Client: The target is putative nucleosome assembly protein C36B7.08c from Schizosaccharomyces. Its largely helical site mixes hydrophobic side chains with many carboxylates, which are costly to pull out of water. How does a nanobody cover such a surface?

The target sequence: MEAAQAFENLANLEQEFGKAEIEILKKQNELFQPLFEQRRDILKTINNFWVVVLEAAGDEISQYITPEDSVLLEKLENIYVERFNEKEPRDVRISLTFQPNEYLQDDNLTLVKEVRIKEEKAKDDEGLEKKITKYTSQPVDIHWKPGKSLFRKNKKLPPNFFDYFQWTGEEEDDDFDGATLTIFLAEDLFPNAVKYFTEAMTEEASDEDESVDLEEDEEEEDEEDEEGDEEKQEPPSKKSKKSN

The starting nanobody: QVQLVESGGGSVQAGGSLRLSCAASGYISSIFTIGWFRQAPGKEREGVAALRIGSGDTYYADSVKGRFTVSLDNAKNTVYLQMNSLKPEDTALYYCAADVRWSRHYLKPERYNYWGQGTQVTVSA

Structure prediction before any mutation:
Amino acid sequence: MEAAQAFENLANLEQEFGKAEIEILKKQNELFQPLFEQRRDILKTINNFWVVVLEAAGDEISQYITPEDSVLLEKLENIYVERFNEKEPRDVRISLTFQPNEYLQDDNLTLVKEVRIKEEKAKDDEGLEKKITKYTSQPVDIHWKPGKSLFRKNKKLPPNFFDYFQWTGEEEDDDFDGATLTIFLAEDLFPNAVKYFTEAMTEEASDEDESVDLEEDEEEEDEEDEEGDEEKQEPPSKKSKKSN
Amino acid sequence: QVQLVESGGGSVQAGGSLRLSCAASGYISSIFTIGWFRQAPGKEREGVAALRIGSGDTYYADSVKGRFTVSLDNAKNTVYLQMNSLKPEDTALYYCAADVRWSRHYLKPERYNYWGQGTQVTVSA
Repeated sequence: MEAAQAFENLANLEQEFGKAEIEILKKQNELFQPLFEQRRDILKTINNFWVVVLEAAGDEISQYITPEDSVLLEKLENIYVERFNEKEPRDVRISLTFQPNEYLQDDNLTLVKEVRIKEEKAKDDEGLEKKITKYTSQPVDIHWKPGKSLFRKNKKLPPNFFDYFQWTGEEEDDDFDGATLTIFLAEDLFPNAVKYFTEAMTEEASDEDESVDLEEDEEEEDEEDEEGDEEKQEPPSKKSKKSN
Repeated sequence: QVQLVESGGGSVQAGGSLRLSCAASGYISSIFTIGWFRQAPGKEREGVAALRIGSGDTYYADSVKGRFTVSLDNAKNTVYLQMNSLKPEDTALYYCAADVRWSRHYLKPERYNYWGQGTQVTVSA
């Protein structure tokens, strides 16, 4: 009886931790919103900022991008992530805004993907009822120019980046992991965009022997840049003992 | 798999011109960028020029800007390097390469996945 009651109390306490986490996220969204708006204005002055960030994101993004996708993505002007729901702070609206291009009609240069949390009841491996968190969305109506649609031609083909805008999270045979991409965009790429950009620019500048001091404050990322990419790929010669 | 074959190398006097060709075959739909590289004896391979396949955007090393032009013939799946006002310092073995990943490191040879055999360019004083 005492052990059984203790585990019931711990389960109740876990629910209270969950409520507290939601309240923390609500406060974080409130405080960060005006800061991200100010950052958006600053980032408009940096040429190709978001293209550089997407390229620097690595496999999380590159796994989806075809050569033709990249032509449209190189016209990307802005990525913005909005936390719009005060009652459910995990709901997100992800907007991609493009310069005029050969793929999108001029009335559709901003693509908006709204993703919402849905809690469902399911059974665990022991048959006990539990709540499962699920991300869901709606297809986005994209106004492609004639013959320029980037949606995959049929479902036998691997999904590409723009198939994200068709993903709903409601279909059992869907081969697009839109939840993972949503979480990456909203919780990693967008908040850390300046870090991704800075690391990409530091890697380009390191061939010119000048940005070493900036890299020391970000040791994990500096070590990855030096150990993974530049050392293995760059120095076929003895002269590069400085850069490596 | 992507295969690349360079042609058009040769000898010219300083001030002359040559046009190199890079014919691509195989899974060419996977190619993001074609780059031109060169390697002089005793030196490291260096980037010369690059062309982003879909957009047609071009990139050049400072040492060749205004003298070299890269272009694409989609019908022949061939990328050209037009080299004008050649200098003895341009003497090198020239390679084309294909990058099948989305990368903005257009002139870094370590980012390229597939390479041609090279064609010699010799510029005499």

Consultant: Every structure and binding effect here is computed, and none is measured. Numbering runs sequentially along each chain, without an antibody scheme. Each round mutates the incumbent, the best nanobody so far, and is compared with it.

Client: Does F to L at position 32 tend to improve or spoil binding?

Consultant: It tends to spoil it, by prediction. In CDR1, F32 lies against the target's I65, T66, P67 and S70. Leucine loses S70 and the pose changes, suggesting that the ring fills this patch better.

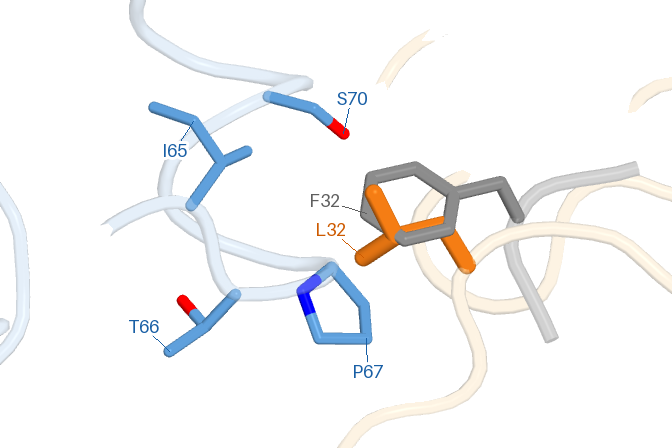
F to L at position 32 beside target I65, T66, P67 and S70, with the old side chain gray, the new one orange and the target's residues blue. In every panel, a dashed line is a polar contact in that particular model; the text goes by what most predictions agree on, which may be fewer bonds.

Client: Say whether R to L at position 52, S to K at 103 and K to T at 108 raise binding.

Consultant: They don't; predicted binding falls sharply, and the nanobody cannot be placed reliably. R52 in CDR2 had a salt bridge to target E74, which leucine cannot make. In CDR3, S103 grazed target E55 and K108 hydrogen-bonded to the backbone of target E203. Any of these changes could contribute.

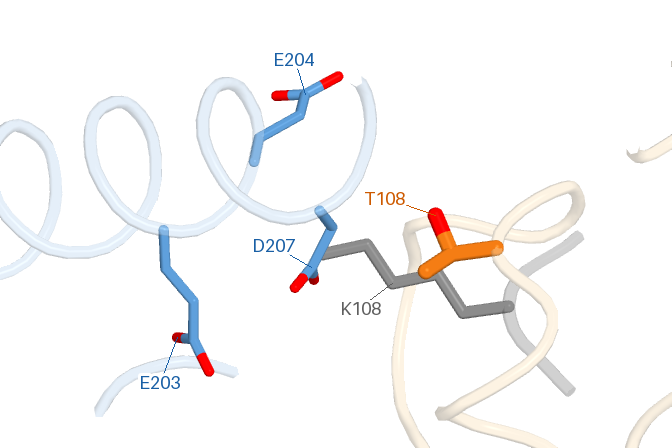
K to T at position 108, with target E203, E204 and D207.

Client: What is the net effect of R to Y at position 52, E to R at 110 and R to K at 111?

Consultant: Essentially no net effect is predicted, so the incumbent stays. Y52 trades the salt bridge for packing against target E74 and a hydrogen bond to target S70. In CDR3, the previously unengaged position 110 now pairs with target E203 and D207, while K111 keeps the E203 bridge. The shifted pose also pairs nanobody R104 with E74. Gains and losses may cancel.

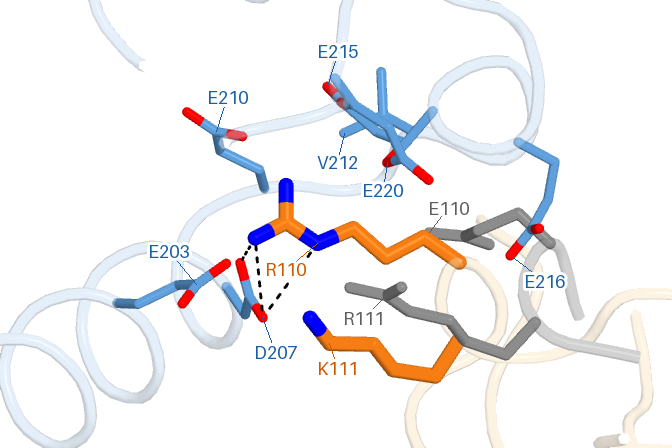
E to R at position 110 and R to K at 111, with target E203, D207 and E210.

Client: Indicate whether I to L at position 31, R to Y at 52 and E to G at 110 raise, lower or preserve binding.

Consultant: They lower it in the model. Either residue at 31 only brushes target P67, and neither at 110 holds a contact. Y52 hydrogen-bonds to target S70 without the bridge to target E74, and nanobody W102 stops packing against E74. This time no new ion pair offsets the loss, which may explain the drop.

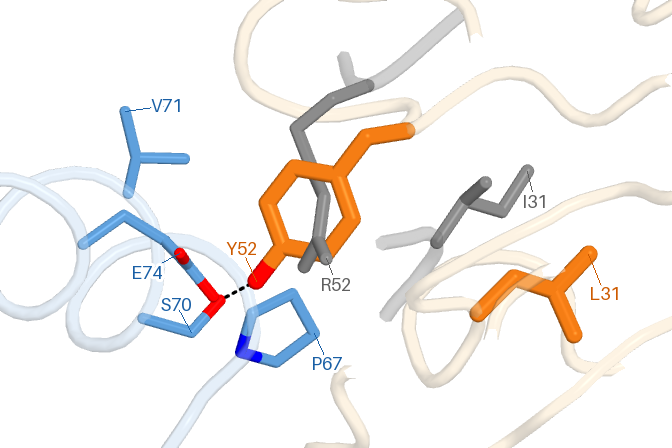
R to Y at position 52 and I to L at 31, with target P67, S70, V71 and E74.

Client: Do F to T at position 32, S to W at 55 and S to N at 103 tend to help or hurt?

Consultant: They are predicted to hurt badly, leaving no dependable arrangement. Threonine removes the ring from the target's I65 to S70 patch, and tryptophan adds bulk where CDR2's serine just reached target V71. S103 had only slight contact. Lost packing and crowding are both plausible.

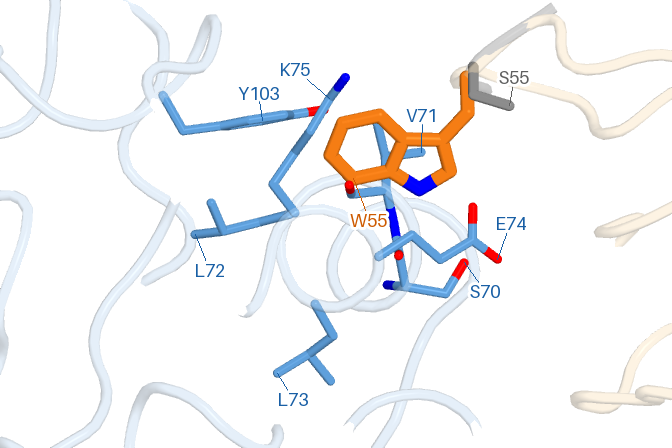
S to W at position 55, laid onto the earlier design's pose, with target S70, V71 and E74.

Client: Say whether G to Y at position 54, W to V at 102 and S to N at 103 raise binding.

Consultant: They don't; the expected loss is large and the docking uncertain. W102 in CDR3 nestles among target V51, L54, E55, I65, S70, L73 and E74, and hydrogen-bonds to E74. Valine can neither fill that space nor donate the bond. It is my main suspect, although tyrosine also adds bulk where G54 skimmed target V71.

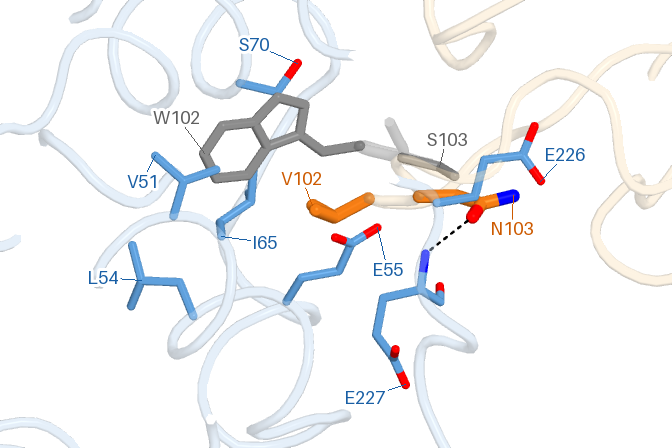
W to V at position 102 and S to N at 103, with target V51, L54, E55 and I65.

Client: What is the net effect of F to V at position 32, W to F at 102 and S to K at 103?

Consultant: A large net loss in predicted binding, again without a trustworthy pose. Phenylalanine keeps 102 aromatic but lacks the indole NH for target E74, and valine shrinks the side chain facing target I65. With 103 changing too, phenylalanine cannot be judged alone.

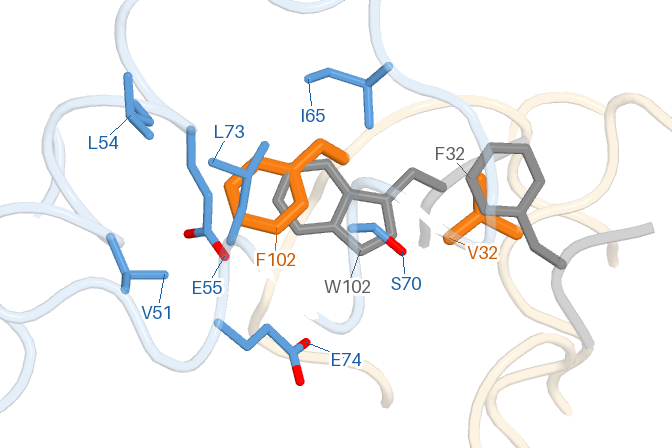
W to F at position 102 and F to V at 32, with target V51, L54, I65, L73 and E74.

Client: Indicate how S to E at position 29, F to W at 32 and S to A at 55 move binding.

Consultant: They lower it steeply in the prediction, and no binding mode is convincing. The nanobody's serines only grazed target P67 and V71, respectively. Tryptophan may be too large for F32's patch, or the added carboxylate may be repelled by this acidic target.

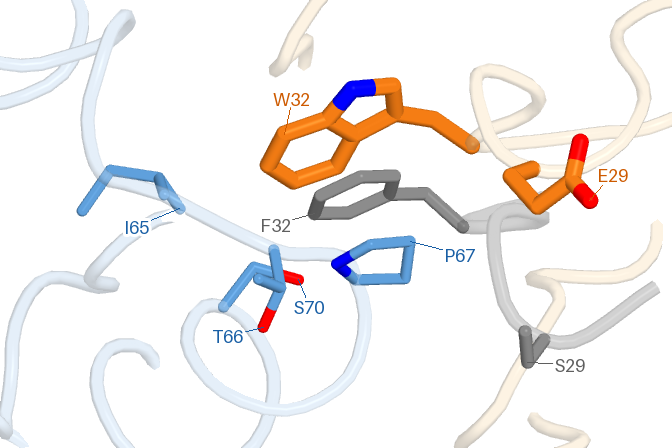
F to W at position 32 and S to E at 29, with target I65, T66, P67 and S70.

Client: Do I to M at position 34, G to A at 54 and E to K at 110 tend to improve or spoil binding?

Consultant: They tend to improve it, as modelled, and this becomes the incumbent. Position 34 has no stable target contact either way. A54 rests against target P67 and E68, where glycine only skimmed V71, and K110 brings positive charge near target D207 and E210. As the pose shifts, nanobody R52 hydrogen-bonds to target S70, while nanobody R104 bridges to target E55 and leans on E74. Packing and charge may both help.

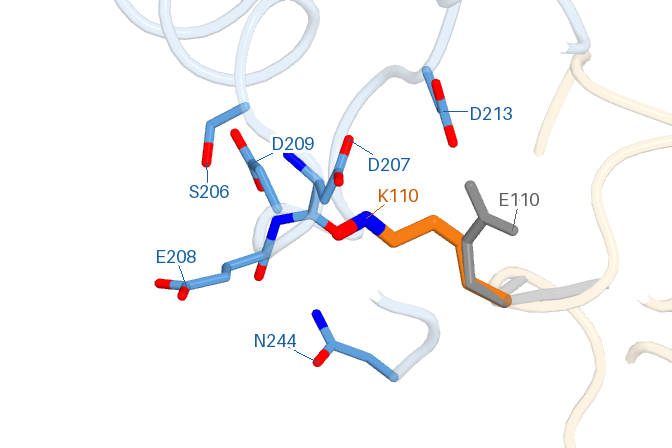
E to K at position 110, the old binder laid onto the new pose, with target D207, E208 and D209.

Client: Say whether R to K at position 111 raises binding.

Consultant: It does, in the prediction, and it is carried forward. By now neither residue there holds a target contact, and the shifted pose loses a hydrogen bond from nanobody Y106 to target E74. The contacts don't explain this gain.

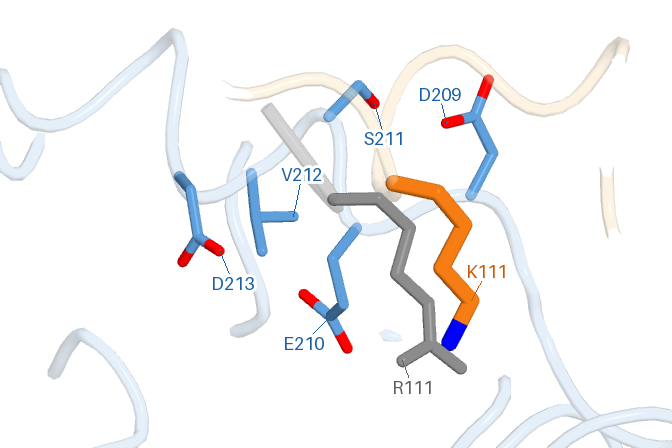
R to K at position 111, with target D209, E210, S211 and D213.

Client: What is the net effect of A to N at position 54, S to N at 103 and K to E at 110?

Consultant: A net loss in computed binding. Positions 54 and 103 keep their contacts, but E110 puts a carboxylate close to target D207, where lysine brushed the acidic stretch. Repulsion is the likeliest cause, though nanobody R104 also slips off target E74.

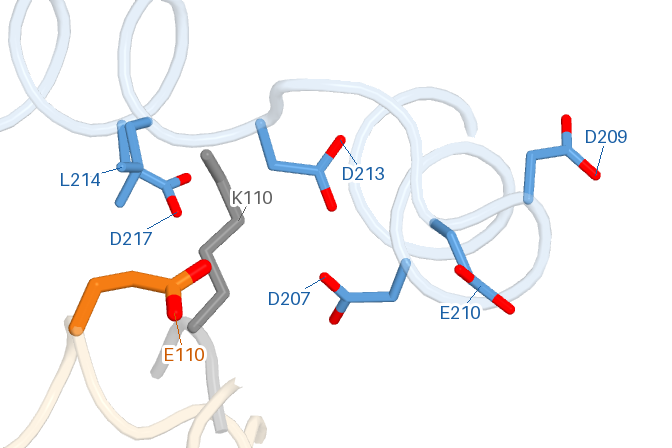
K to E at position 110, with target D207, E210 and D213.

Client: Indicate whether D to N at position 99, Y to R at 106 and K to R at 111 raise, lower or preserve binding.

Consultant: They raise predicted binding, giving a new incumbent. R106 forms a salt bridge with target E74, which tyrosine only grazed, and the restored R111 now pairs with target D207. N99 removes a negative charge without engaging the target. Nanobody R52 gains packing with target V71, while nanobody R104 leaves E74. Better charge matching probably helps, but no mutation is isolated.

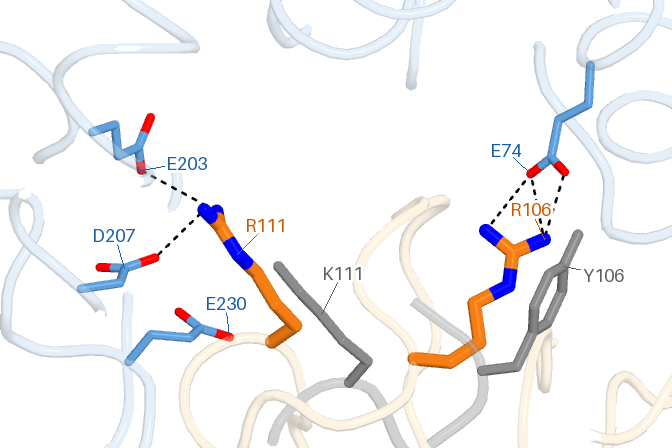
K to R at position 111 and Y to R at 106, with target E74, E203 and D207.

Client: Do R to A at position 52, S to D at 103 and R to K at 104 tend to help or hurt?

Consultant: They hurt greatly in the model. A52 gives up arginine's hold on target S70, V71 and E74. D103 loses serine's hydrogen bond to target E55. K104 keeps a backbone bond to E55 and a bridge to target E204, but loses the E55 bridge and the packing against target V51 and V52. Nanobody R101 also releases target D59 and S62. These losses probably compound.

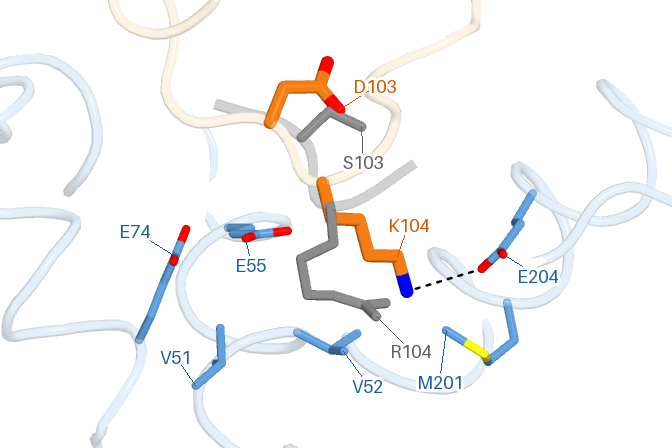
R to K at position 104 and S to D at 103, with target V51, V52, E55 and E204.

Client: Say whether R to Y at position 52 alone raises binding.

Consultant: It doesn't; it is predicted to lower it. Tyrosine retains target V71 and a hydrogen bond to target S70, but loses S70's backbone and target E74. Nanobody R101 also loses its bond to target S62. This single mutation suggests that arginine's charge and multiple donors matter here.

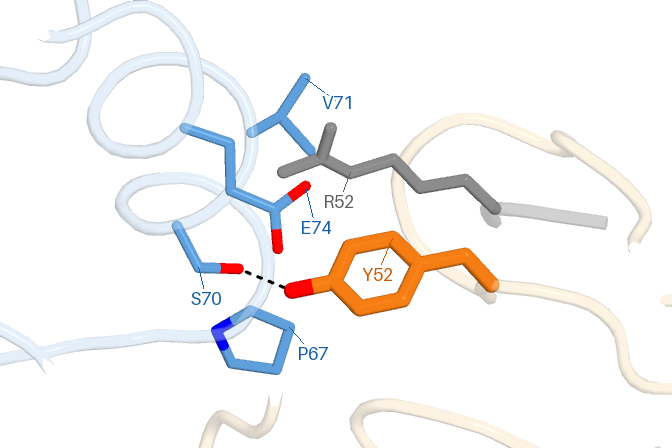
R to Y at position 52, with target P67, S70, V71 and E74.

Client: What is the net effect of R to Y at position 104, R to Y at 106 and N to Q at 113?

Consultant: A net loss is expected, with a different pose. Y104 still covers target V51, V52 and E55, but its bridges to E55 and E204 disappear. Y106 offers target E74 a hydrogen bond instead of a salt bridge, and 113 stays unengaged. Neutral rings seem to serve these carboxylates less well.

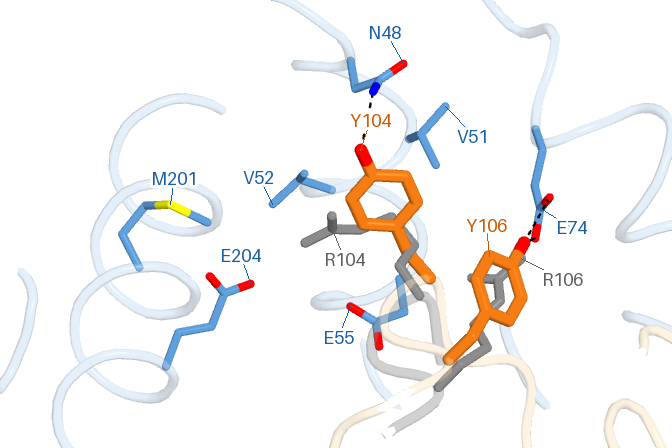
R to Y at positions 104 and 106, with target V51, V52, E55, E74 and E204.

Client: Indicate whether S to T at position 55 raises, lowers or preserves binding.

Consultant: It roughly preserves predicted binding, so the incumbent stays. The pose differs, yet both residues sit against target V71. The extra methyl seems tolerated without adding anything.

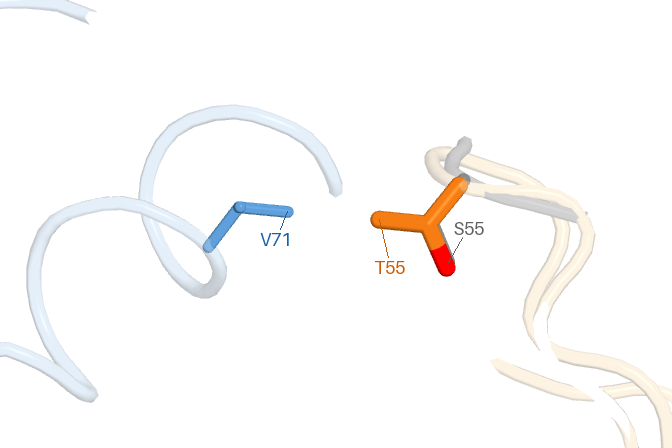
S to T at position 55, the old binder laid onto the new pose, with target V71.

Client: Do I to F at position 31, R to Y at 104 and N to S at 113 tend to improve or spoil binding?

Consultant: They spoil it severely, by prediction. Y104 again keeps its packing but forfeits the polar links to target E55 and E204. F31 still only brushes target P67, and S113 newly grazes target Q233. Nanobody E44 meets target S211, while nanobody R52 leaves target V71. The lost arginine is suspect, but the contacts don't explain why this fall exceeds the earlier one with Y104.

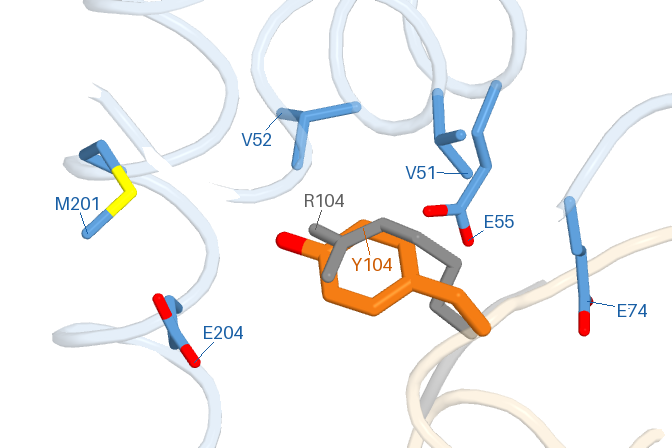
R to Y at position 104, with target V51, V52, E55 and E204.

Client: Which design is best overall, and what does this target want?

Consultant: The round 12 incumbent, with a confidently modelled interface and far better predicted binding than the start. It carries I to M at position 34, G to A at 54, D to N at 99, Y to R at 106 and E to K at 110; position 111 is arginine again.

Its sequence: QVQLVESGGGSVQAGGSLRLSCAASGYISSIFTMGWFRQAPGKEREGVAALRIASGDTYYADSVKGRFTVSLDNAKNTVYLQMNSLKPEDTALYYCAANVRWSRHRLKPKRYNYWGQGTQVTVSA

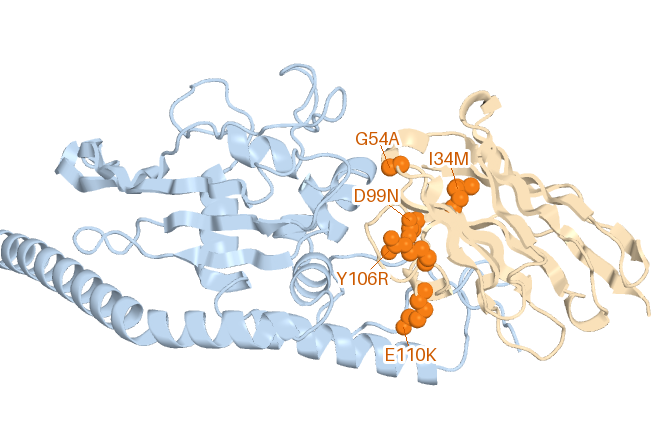
The final complex, target pale blue and binder pale orange, with side chains that differ from the start as orange spheres.

Consultant: The predictions favor an aromatic core with positive charge around it. The nanobody's F32 covers the target's I65 to S70 patch, and its W102 fits among target V51, L54, I65 and L73, though tryptophan is only ever replaced alongside other mutations. Small residues at nanobody positions 54 and 55 suit target P67, E68 and V71.

Arginines at 52 and 106 engage target E74, at 101 target D59, at 104 target E55 and E204, and at 111 target D207, although lysine can also serve at 111. Nanobody K110 pairs with target D207 and E210, while its S103 and H105 hydrogen-bond to E55 and E204, respectively. The predictions argue against shrinking the aromatics, trading the arginines at 52 or 104 for tyrosine, and placing carboxylates opposite the target's own.